Researcher: A lone cysteine lies within the mostly helical site on our target, the HTH-type transcriptional repressor ComR from Planctomycetales, or possibly one domain of it. We start from a 63-residue minibinder.

The target sequence is MTRGRPREFDEKKALEAALEVFWRKGYEGASCDELLSAMGLNAGSMYAAFGDKQALYDKAFELYCETVFSKGAAALDGPGTPLENVKAMIQGISDHMSSPECKGCFVGNTLIEFGAENKEIAEMARRVMKHFQTALEQKLKAAQESGELSENVAPTEMALFLVNMAQGLNVMARANAGKEAIQSITQTALAML

The starting binder is SQHKIFFEAFYAALRAQRRLRAIDKAGDGGKHADEKRRLEARLAYLLDIFDRIIAGEPVESVQ

The predicted pose of the binder on its target:
């Protein structure tokens, strides 16, 4: 079909704006009018570029994973030792959750909103979380093999605890618990390593 | 890296799910039957890749 016209807007910028609204408000809390206003689009243009609200949410979820979770993966595969990289990732999450523009973890928020309904997006969010849990476990095992991490630490159980702690920080950040509380929780977790 | 393979499969699965929903919503019987069948098979394969990586099994590539 050659009748499509070039869009006069940046699709990525519009999607970033949609992600911001969903990140703060959730799926149900984000009205169509608010999304359109934030994106700078009319309904026809939004539908043509992104589909319905559910499709838009799915694309925003994908963008979040590409831009935020890739940083987490980079930290785990960084230039340090396995343990140094685990600690760097934990500190990075803590710094993010302490920042004044913090909106929490979009993956965690998706699980909270849709998990009880077993929506496909919640299943994908669970898989992302589990992937990071497995990655943490492998790094902790590597840290033990190298002698960095005490044999008294159980890597499987510690990886689960750290994923839980990160989602707990998400809740604390959204509750405006404050930087000192978030840092205190973080230091307690780091001390176990 | 397993992170790269995981996200490659993950984004492909999200796109397949969106297309399958669109085909189902259109409700045109057999017009997209071959595409639907291929996407369903693709999605099943991609979900298996996820579950293997999550279980700690290394995966060499996504096809």
């Amino acid at each position: 079909m050659t009748r499509g016209r070039p869009r006069e807007f940046d699709e990525k910028k519009a999607l970033e704006a949609a992600l911001e609204v969903f990140w703060r408000k959730g799926y149900e809390g984000a009205s169509c009018d608010e999304l359109l206003s934030a994106m700078g689009l009319n309904a026809g243009s939004m539908y043509a570029a992104f589909g319905d609200k559910q499709a838009l949410y799915d694309k925003a979820f994908e963008l979040y994973c590409e831009t935020v979770f890739s940083k987490g993966a980079a930290a785990l595969d960084g230039p340090g030792t396995p343990l140094e990289n685990v600690k760097a990732m934990i500190q990075g999450i803590s710094d993010h959750m302490s920042s004044p523009e913090c909106k929490g973890c979009f993956v965690g928020n998706t699980l909270i909103e849709f998990g009880a309904e077993n929506k496909e997006i919640a299943e994908m969010a669970r898989r992302v979380m589990k992937h990071f849990q497995t990655a943490l476990e492998q790094k902790l095992k590597a840290a033990q093999e190298s002698g960095e991490l005490s044999e008294n630490v159980a890597p499987t159980e510690m990886a689960l605890f750290l994923v839980n702690m990160a989602q707990g920080l998400n809740v604390m950040a959204r509750a405006n618990a404050g930087k000192e509380a978030i840092q205190s929780i973080t230091q307690t977790a780091l001390a176990m390593l | 890296s397993q992170h790269k393979i995981f996200f490659e499969a993950f984004y492909a699965a999200l796109r397949a799910q969106r297309r399958l929903r669109a085909i189902d919503k259109a409700g045109d019987g057999g017009k997209h039957a071959d595409e639907k069948r291929r996407l369903e098979a693709r999605l099943a394969y991609l979900l298996d890749i996820f579950d293997r990586i999550i279980a700690g099994e290394p995966v060499e590539s996504v096809q």

How do they fit together?

Modeller: The structures are computed, and every effect I describe is a prediction too, not a measurement. The cysteine is the target's C65, which forms a nonpolar patch with F61, M124 and V128. The binder's first helix lies across it, with F10 and L14 at the patch and R18, R21 and K25 reaching acidic target residues nearby. Its second helix meets the target's R127.

Researcher: Each step edits the binder and is compared with the best design so far. Are F6E and G56D likely to reinforce the interaction?

Modeller: No, they likely undermine it severely. F6, in the first helix, rests on the target's R127, V128 and H131, while G56, in a loop, only grazes its T134. The edited binder has no reliable placement. A charge beside valine is a plausible cause, but the two edits can't be separated.

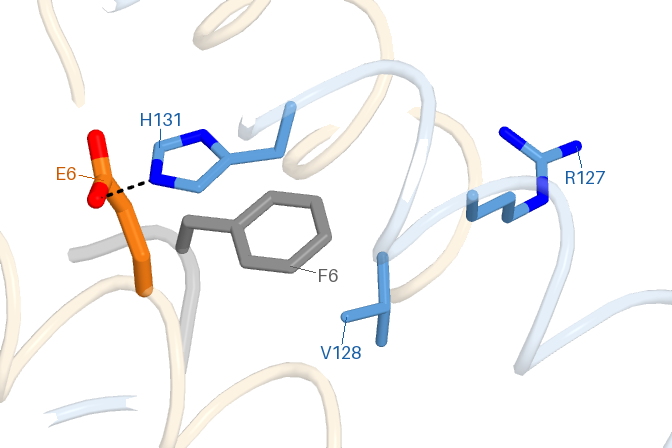
Close-up of F6E with the target's R127, V128 and H131, showing the old side chain in gray, the new one in orange and target residues in blue. The close-ups each come from a single predicted structure, whose polar contacts are dashed; the discussion ignores those that don't recur across predictions.

Researcher: Would F6Q with F50S tighten or loosen the grip?

Modeller: Loosen it, the prediction says, and again the binder's position is uncertain. F50, in the second helix, lies against the target's M124 and R127. Both edits swap a ring for a smaller polar group, probably giving up nonpolar packing, so the starting design stays.

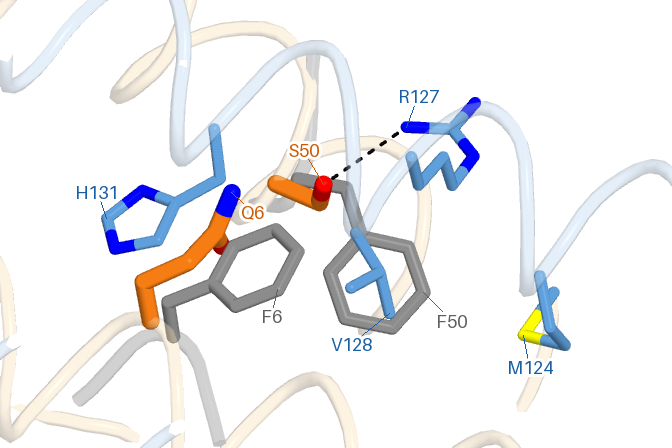
Close-up of F6Q and F50S with the target's M124, R127, V128 and H131.

Researcher: Will L47D and D51S let the binder engage more strongly?

Modeller: No, about as strongly in the model. Both are in the second helix. S51 gives up the salt bridge D51 makes with the target's R127, while D47 forms one where leucine hardly reached. Moving the charge may simply balance out, and neither edit is kept.

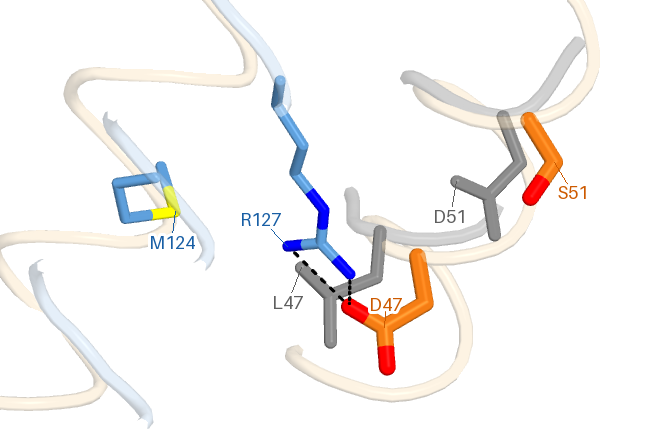
Close-up of L47D and D51S with the target's M124 and R127.

Researcher: Would H3N likely compromise the hold?

Modeller: Unlikely; the hold would probably tighten. Early in the first helix, H3 leans on the target's A73 and H131 and hydrogen-bonds to the latter. Asparagine keeps that bond with less bulk, and the binder's F7 gains contact with the target's V128, though R21 leaves the target's Q54. The smaller residue may let the helix settle closer. H3N joins the best design so far.

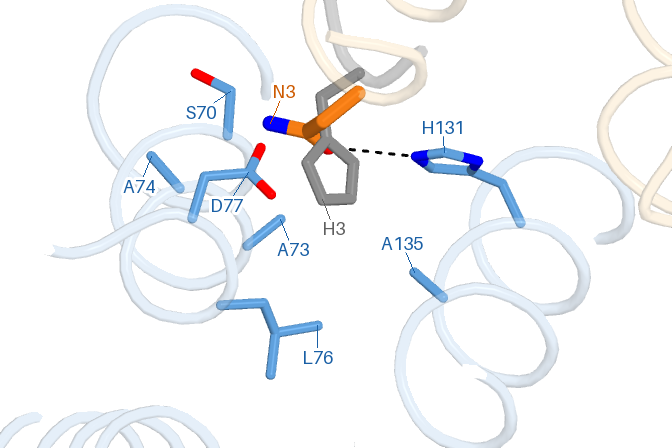
Close-up of H3N with target residues including A73, D77 and H131.

Researcher: Is Q63N likely to reinforce the interaction?

Modeller: No, it likely leaves it as is. Neither amide makes lasting contact with the target from the binder's tail, so Q63 stays.

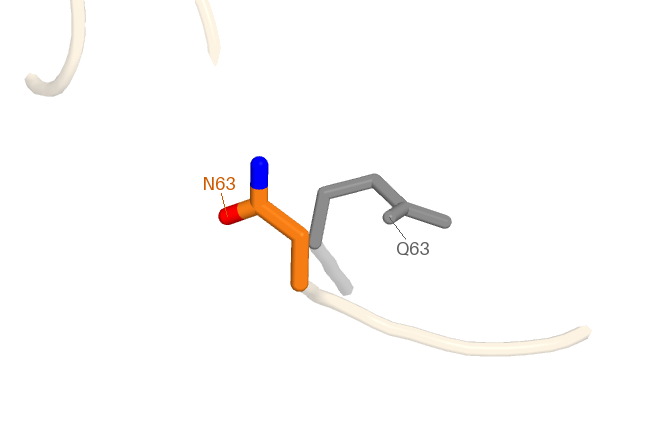
Close-up of Q63N, with no target residue near enough to draw.

Researcher: Would Q17K with L47M tighten or loosen the grip?

Modeller: Neither, likely. Q17, in the first helix, touches the target's E120 and M124. Lysine keeps only M124, forming no salt bridge despite the nearby acid. Methionine at 47 lies against the target's R127, as leucine does by now, and F7 loses the target's V128. The pair is set aside.

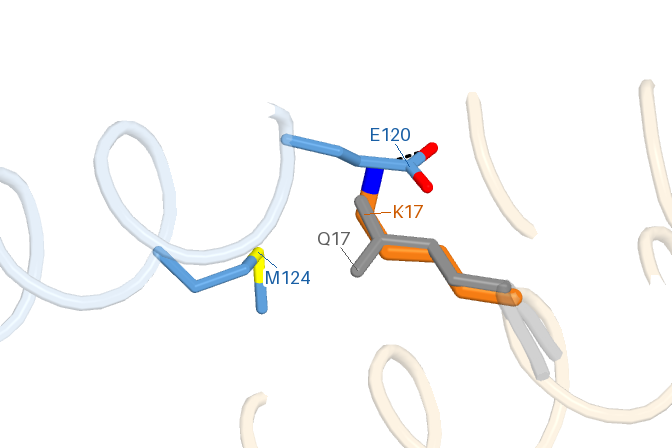
Close-up of Q17K with the target's E120 and M124.

Researcher: Will F6M let the binder engage more strongly?

Modeller: No, far less strongly, by prediction. F6 sits on the target's V128 and H131, and with methionine there is no trustworthy bound arrangement. This edit comes alone, so it shows that nonpolar character is not enough. I infer that the flat, rigid ring matters, and F6 stays.

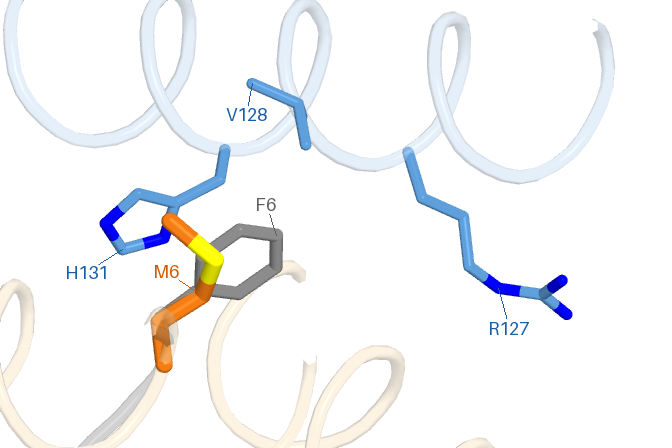
Close-up of F6M with the target's R127, V128 and H131.

Researcher: Would F7Y and F50Y likely compromise the hold?

Modeller: Yes, likely compromising it badly. F7, in the first helix, meets the target's F69, S70 and V128, and tyrosine loses F69. Y50 keeps the target's R127 but loses M124. The binder's I54 also loses its contact with R127 and its backbone hydrogen bond to the target's T134. The added hydroxyls may fit poorly against nonpolar surfaces, though either could be responsible. Both are dropped.

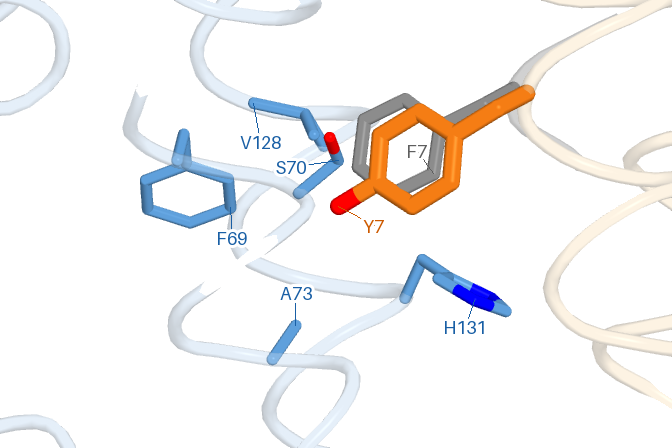
Close-up of F7Y with the target's F69, S70, A73, V128 and H131.

Researcher: Are Y11F and F50L likely to reinforce the interaction?

Modeller: Yes, likely by a large margin. In the first helix, F11 keeps tyrosine's packing on the target's E62, C65 and E66, while giving up hydrogen bonds to the backbone there. L50 still covers the target's M124 and R127. The gains appear elsewhere: N3 hydrogen-bonds to the target's D77 and the backbone of its A73, and F7 reaches A73. Trimming these side chains may seat the binder better, but neither edit can take sole credit. Both enter the best design so far.

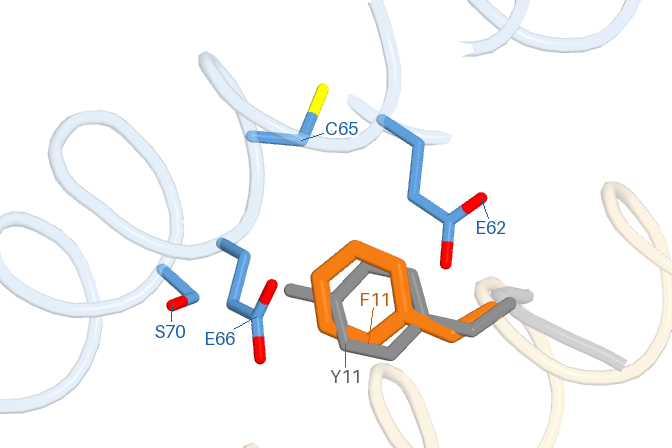
Close-up of Y11F with the target's E62, C65, E66 and S70.

Researcher: Would A13L tighten or loosen the grip?

Modeller: It is expected to loosen it. A13, in the first helix, just brushes the target's M124. Leucine packs against that methionine, but the binder's Q17 loses contact with it. The larger residue seems to crowd out its neighbour, so alanine stays.

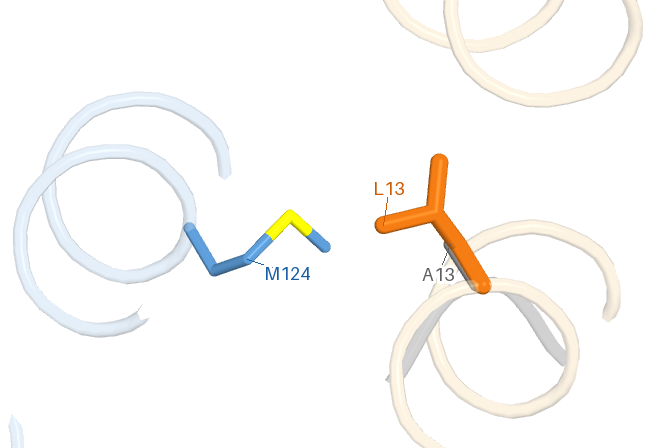
Close-up of A13L with the target's M124.

Researcher: Will K4S let the binder engage more strongly?

Modeller: No, the model has it engaging about as strongly. Although position 4 is in the first helix, neither lysine nor serine holds a contact with the target. K4 remains.

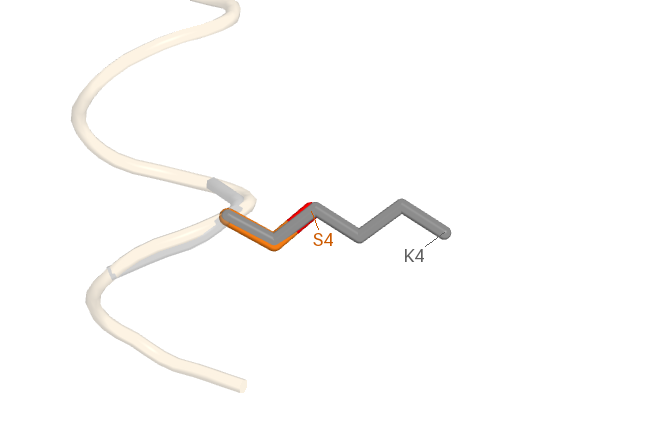
Close-up of K4S, with no target residue near enough to draw.

Researcher: Would F6N and R21K likely compromise the hold?

Modeller: Yes, likely to a large degree. N6 hydrogen-bonds to the target's H131 but leaves V128. Further along the first helix, R21 bridges the target's D58 and E120 and touches Q54, whereas lysine keeps only E120. The binder's S1 and N3 also lose the target's D77 and A73, respectively, and fresh packing by F7 and F10 doesn't make up the deficit. Given F6M, I suspect the missing ring, though R21K may contribute. Neither is kept.

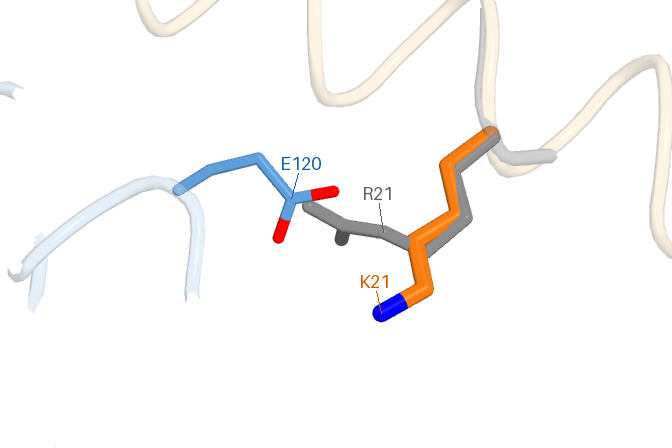
Close-up of R21K with the target's E120, the old binder laid onto the new pose.

Researcher: Are F11H and L47G likely to reinforce the interaction?

Modeller: No, they likely undermine it. H11 gains a hydrogen bond to the target's E62 but loses C65, and G47 has almost no contact with its R127. The binder's S1 and N3 lose their hydrogen bonds to the target's D77. Reduced nonpolar cover at either position could explain this, and both edits are dropped.

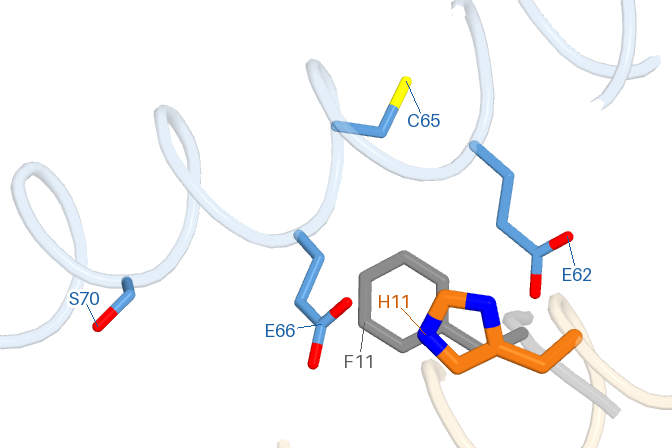
Close-up of F11H with the target's E62, C65, E66 and S70.

Researcher: Would A12E tighten or loosen the grip?

Modeller: Neither, likely. This first-helix position has no stable target contact with either side chain. A close approach of like charges, the binder's R18 and the target's K59, disappears without evident benefit. A12 stays.

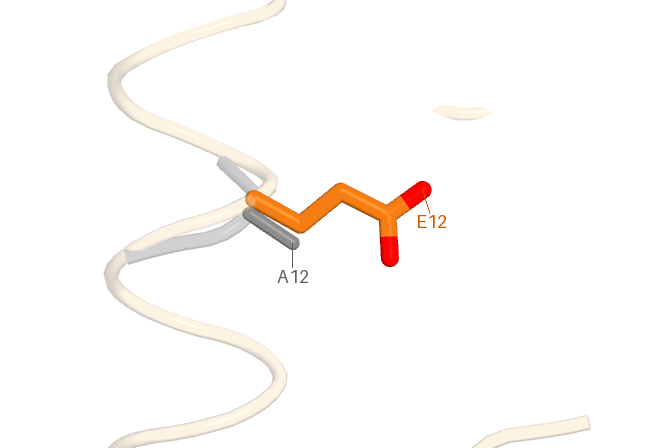
Close-up of A12E, with no target residue near enough to draw.

Researcher: Will R21H and G56Q let the binder engage more strongly?

Modeller: No, the predicted strength is about the same. H21 trades arginine's salt bridges for a hydrogen bond to the target's D52. In the loop, Q56 lies against the target's T134 and hydrogen-bonds to its E137. Either the changes offset each other or those salt bridges matter little. The pair isn't carried forward.

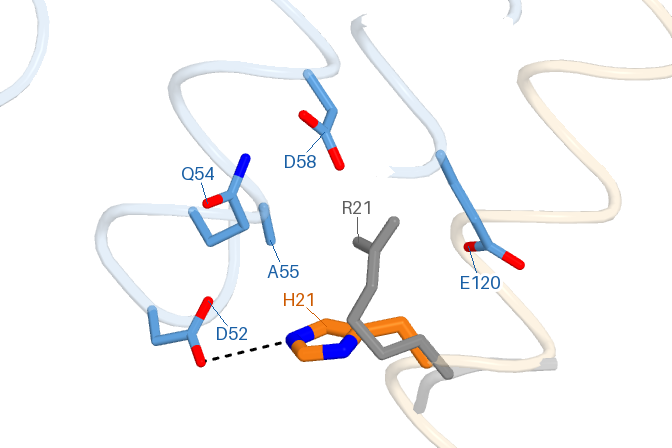
Close-up of R21H with the target's D52, Q54, A55, D58 and E120.

Researcher: Would F10Y likely compromise the hold?

Modeller: Unlikely; the hold probably stays the same. Tyrosine keeps the ring's contacts with the target's F61, C65, M124 and V128, and its hydroxyl bonds to the backbone of M124. That bond may just repay the cost of taking the hydroxyl out of water. F10 remains.

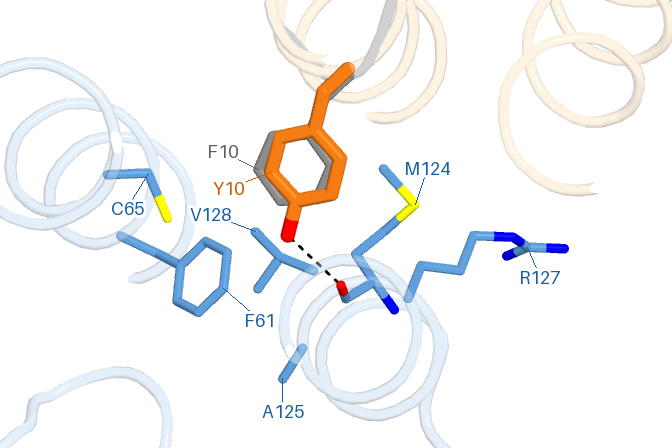
Close-up of F10Y with target residues including F61, C65, M124 and V128.

Researcher: Is L47I likely to reinforce the interaction?

Modeller: No, it likely leaves it as is. Isoleucine rests on the target's R127 just as leucine does, so the branching seems unimportant and L47 stays.

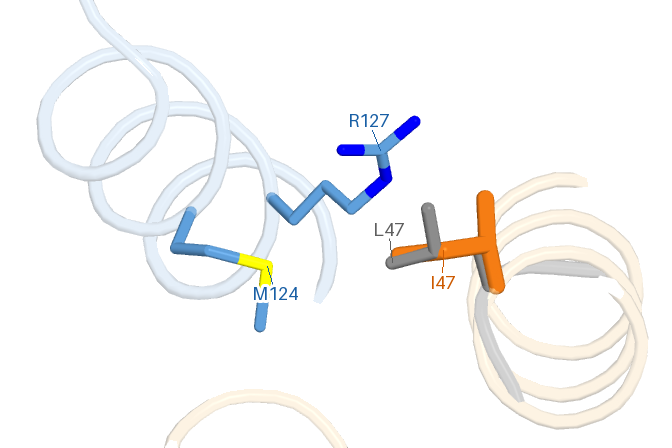
Close-up of L47I with the target's M124 and R127.

Researcher: Which design comes out best overall?

Modeller: The one carrying H3N, Y11F and F50L. It is predicted to bind far better than the start, with a confidently modelled interface.

Its sequence is SQNKIFFEAFFAALRAQRRLRAIDKAGDGGKHADEKRRLEARLAYLLDILDRIIAGEPVESVQ

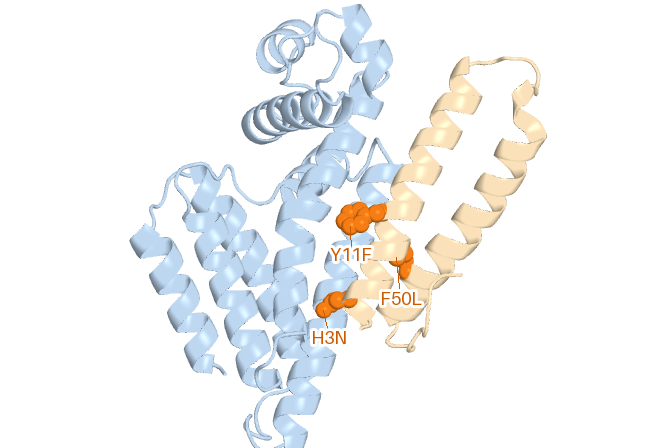
The whole final complex, with the target in pale blue, the binder in pale orange and side chains that differ from the start as orange spheres.

Researcher: What does this target want from a binder?

Modeller: The predictions favor a row of rings along the binder's first helix. F6 covers the target's V128 and H131, and every design replacing it fares worse. F7 meets the target's S70, A73 and V128. Position 10 takes phenylalanine or tyrosine at the nonpolar patch, with L14 alongside, and F11 lies over the target's C65. Asparagine suits position 3, hydrogen-bonding to the target's A73, D77 and H131. In the second helix, L50 covers the target's M124 and R127, though its benefit is seen only together with F11.

The binder's R15, R18, R21 and K25 pair with the target's acids, and an acid at binder position 51 or 47 can meet its R127, but no step isolates the value of these salt bridges. Binder positions 4, 12 and 63 tolerate the edits tried. The predictions argue against losing the ring at 6, adding bulk at 13, and combining tyrosines at 7 and 50 or histidine at 11 with glycine at 47. On this surface, they appear to favor well-fitted nonpolar packing over an extra hydrogen bond.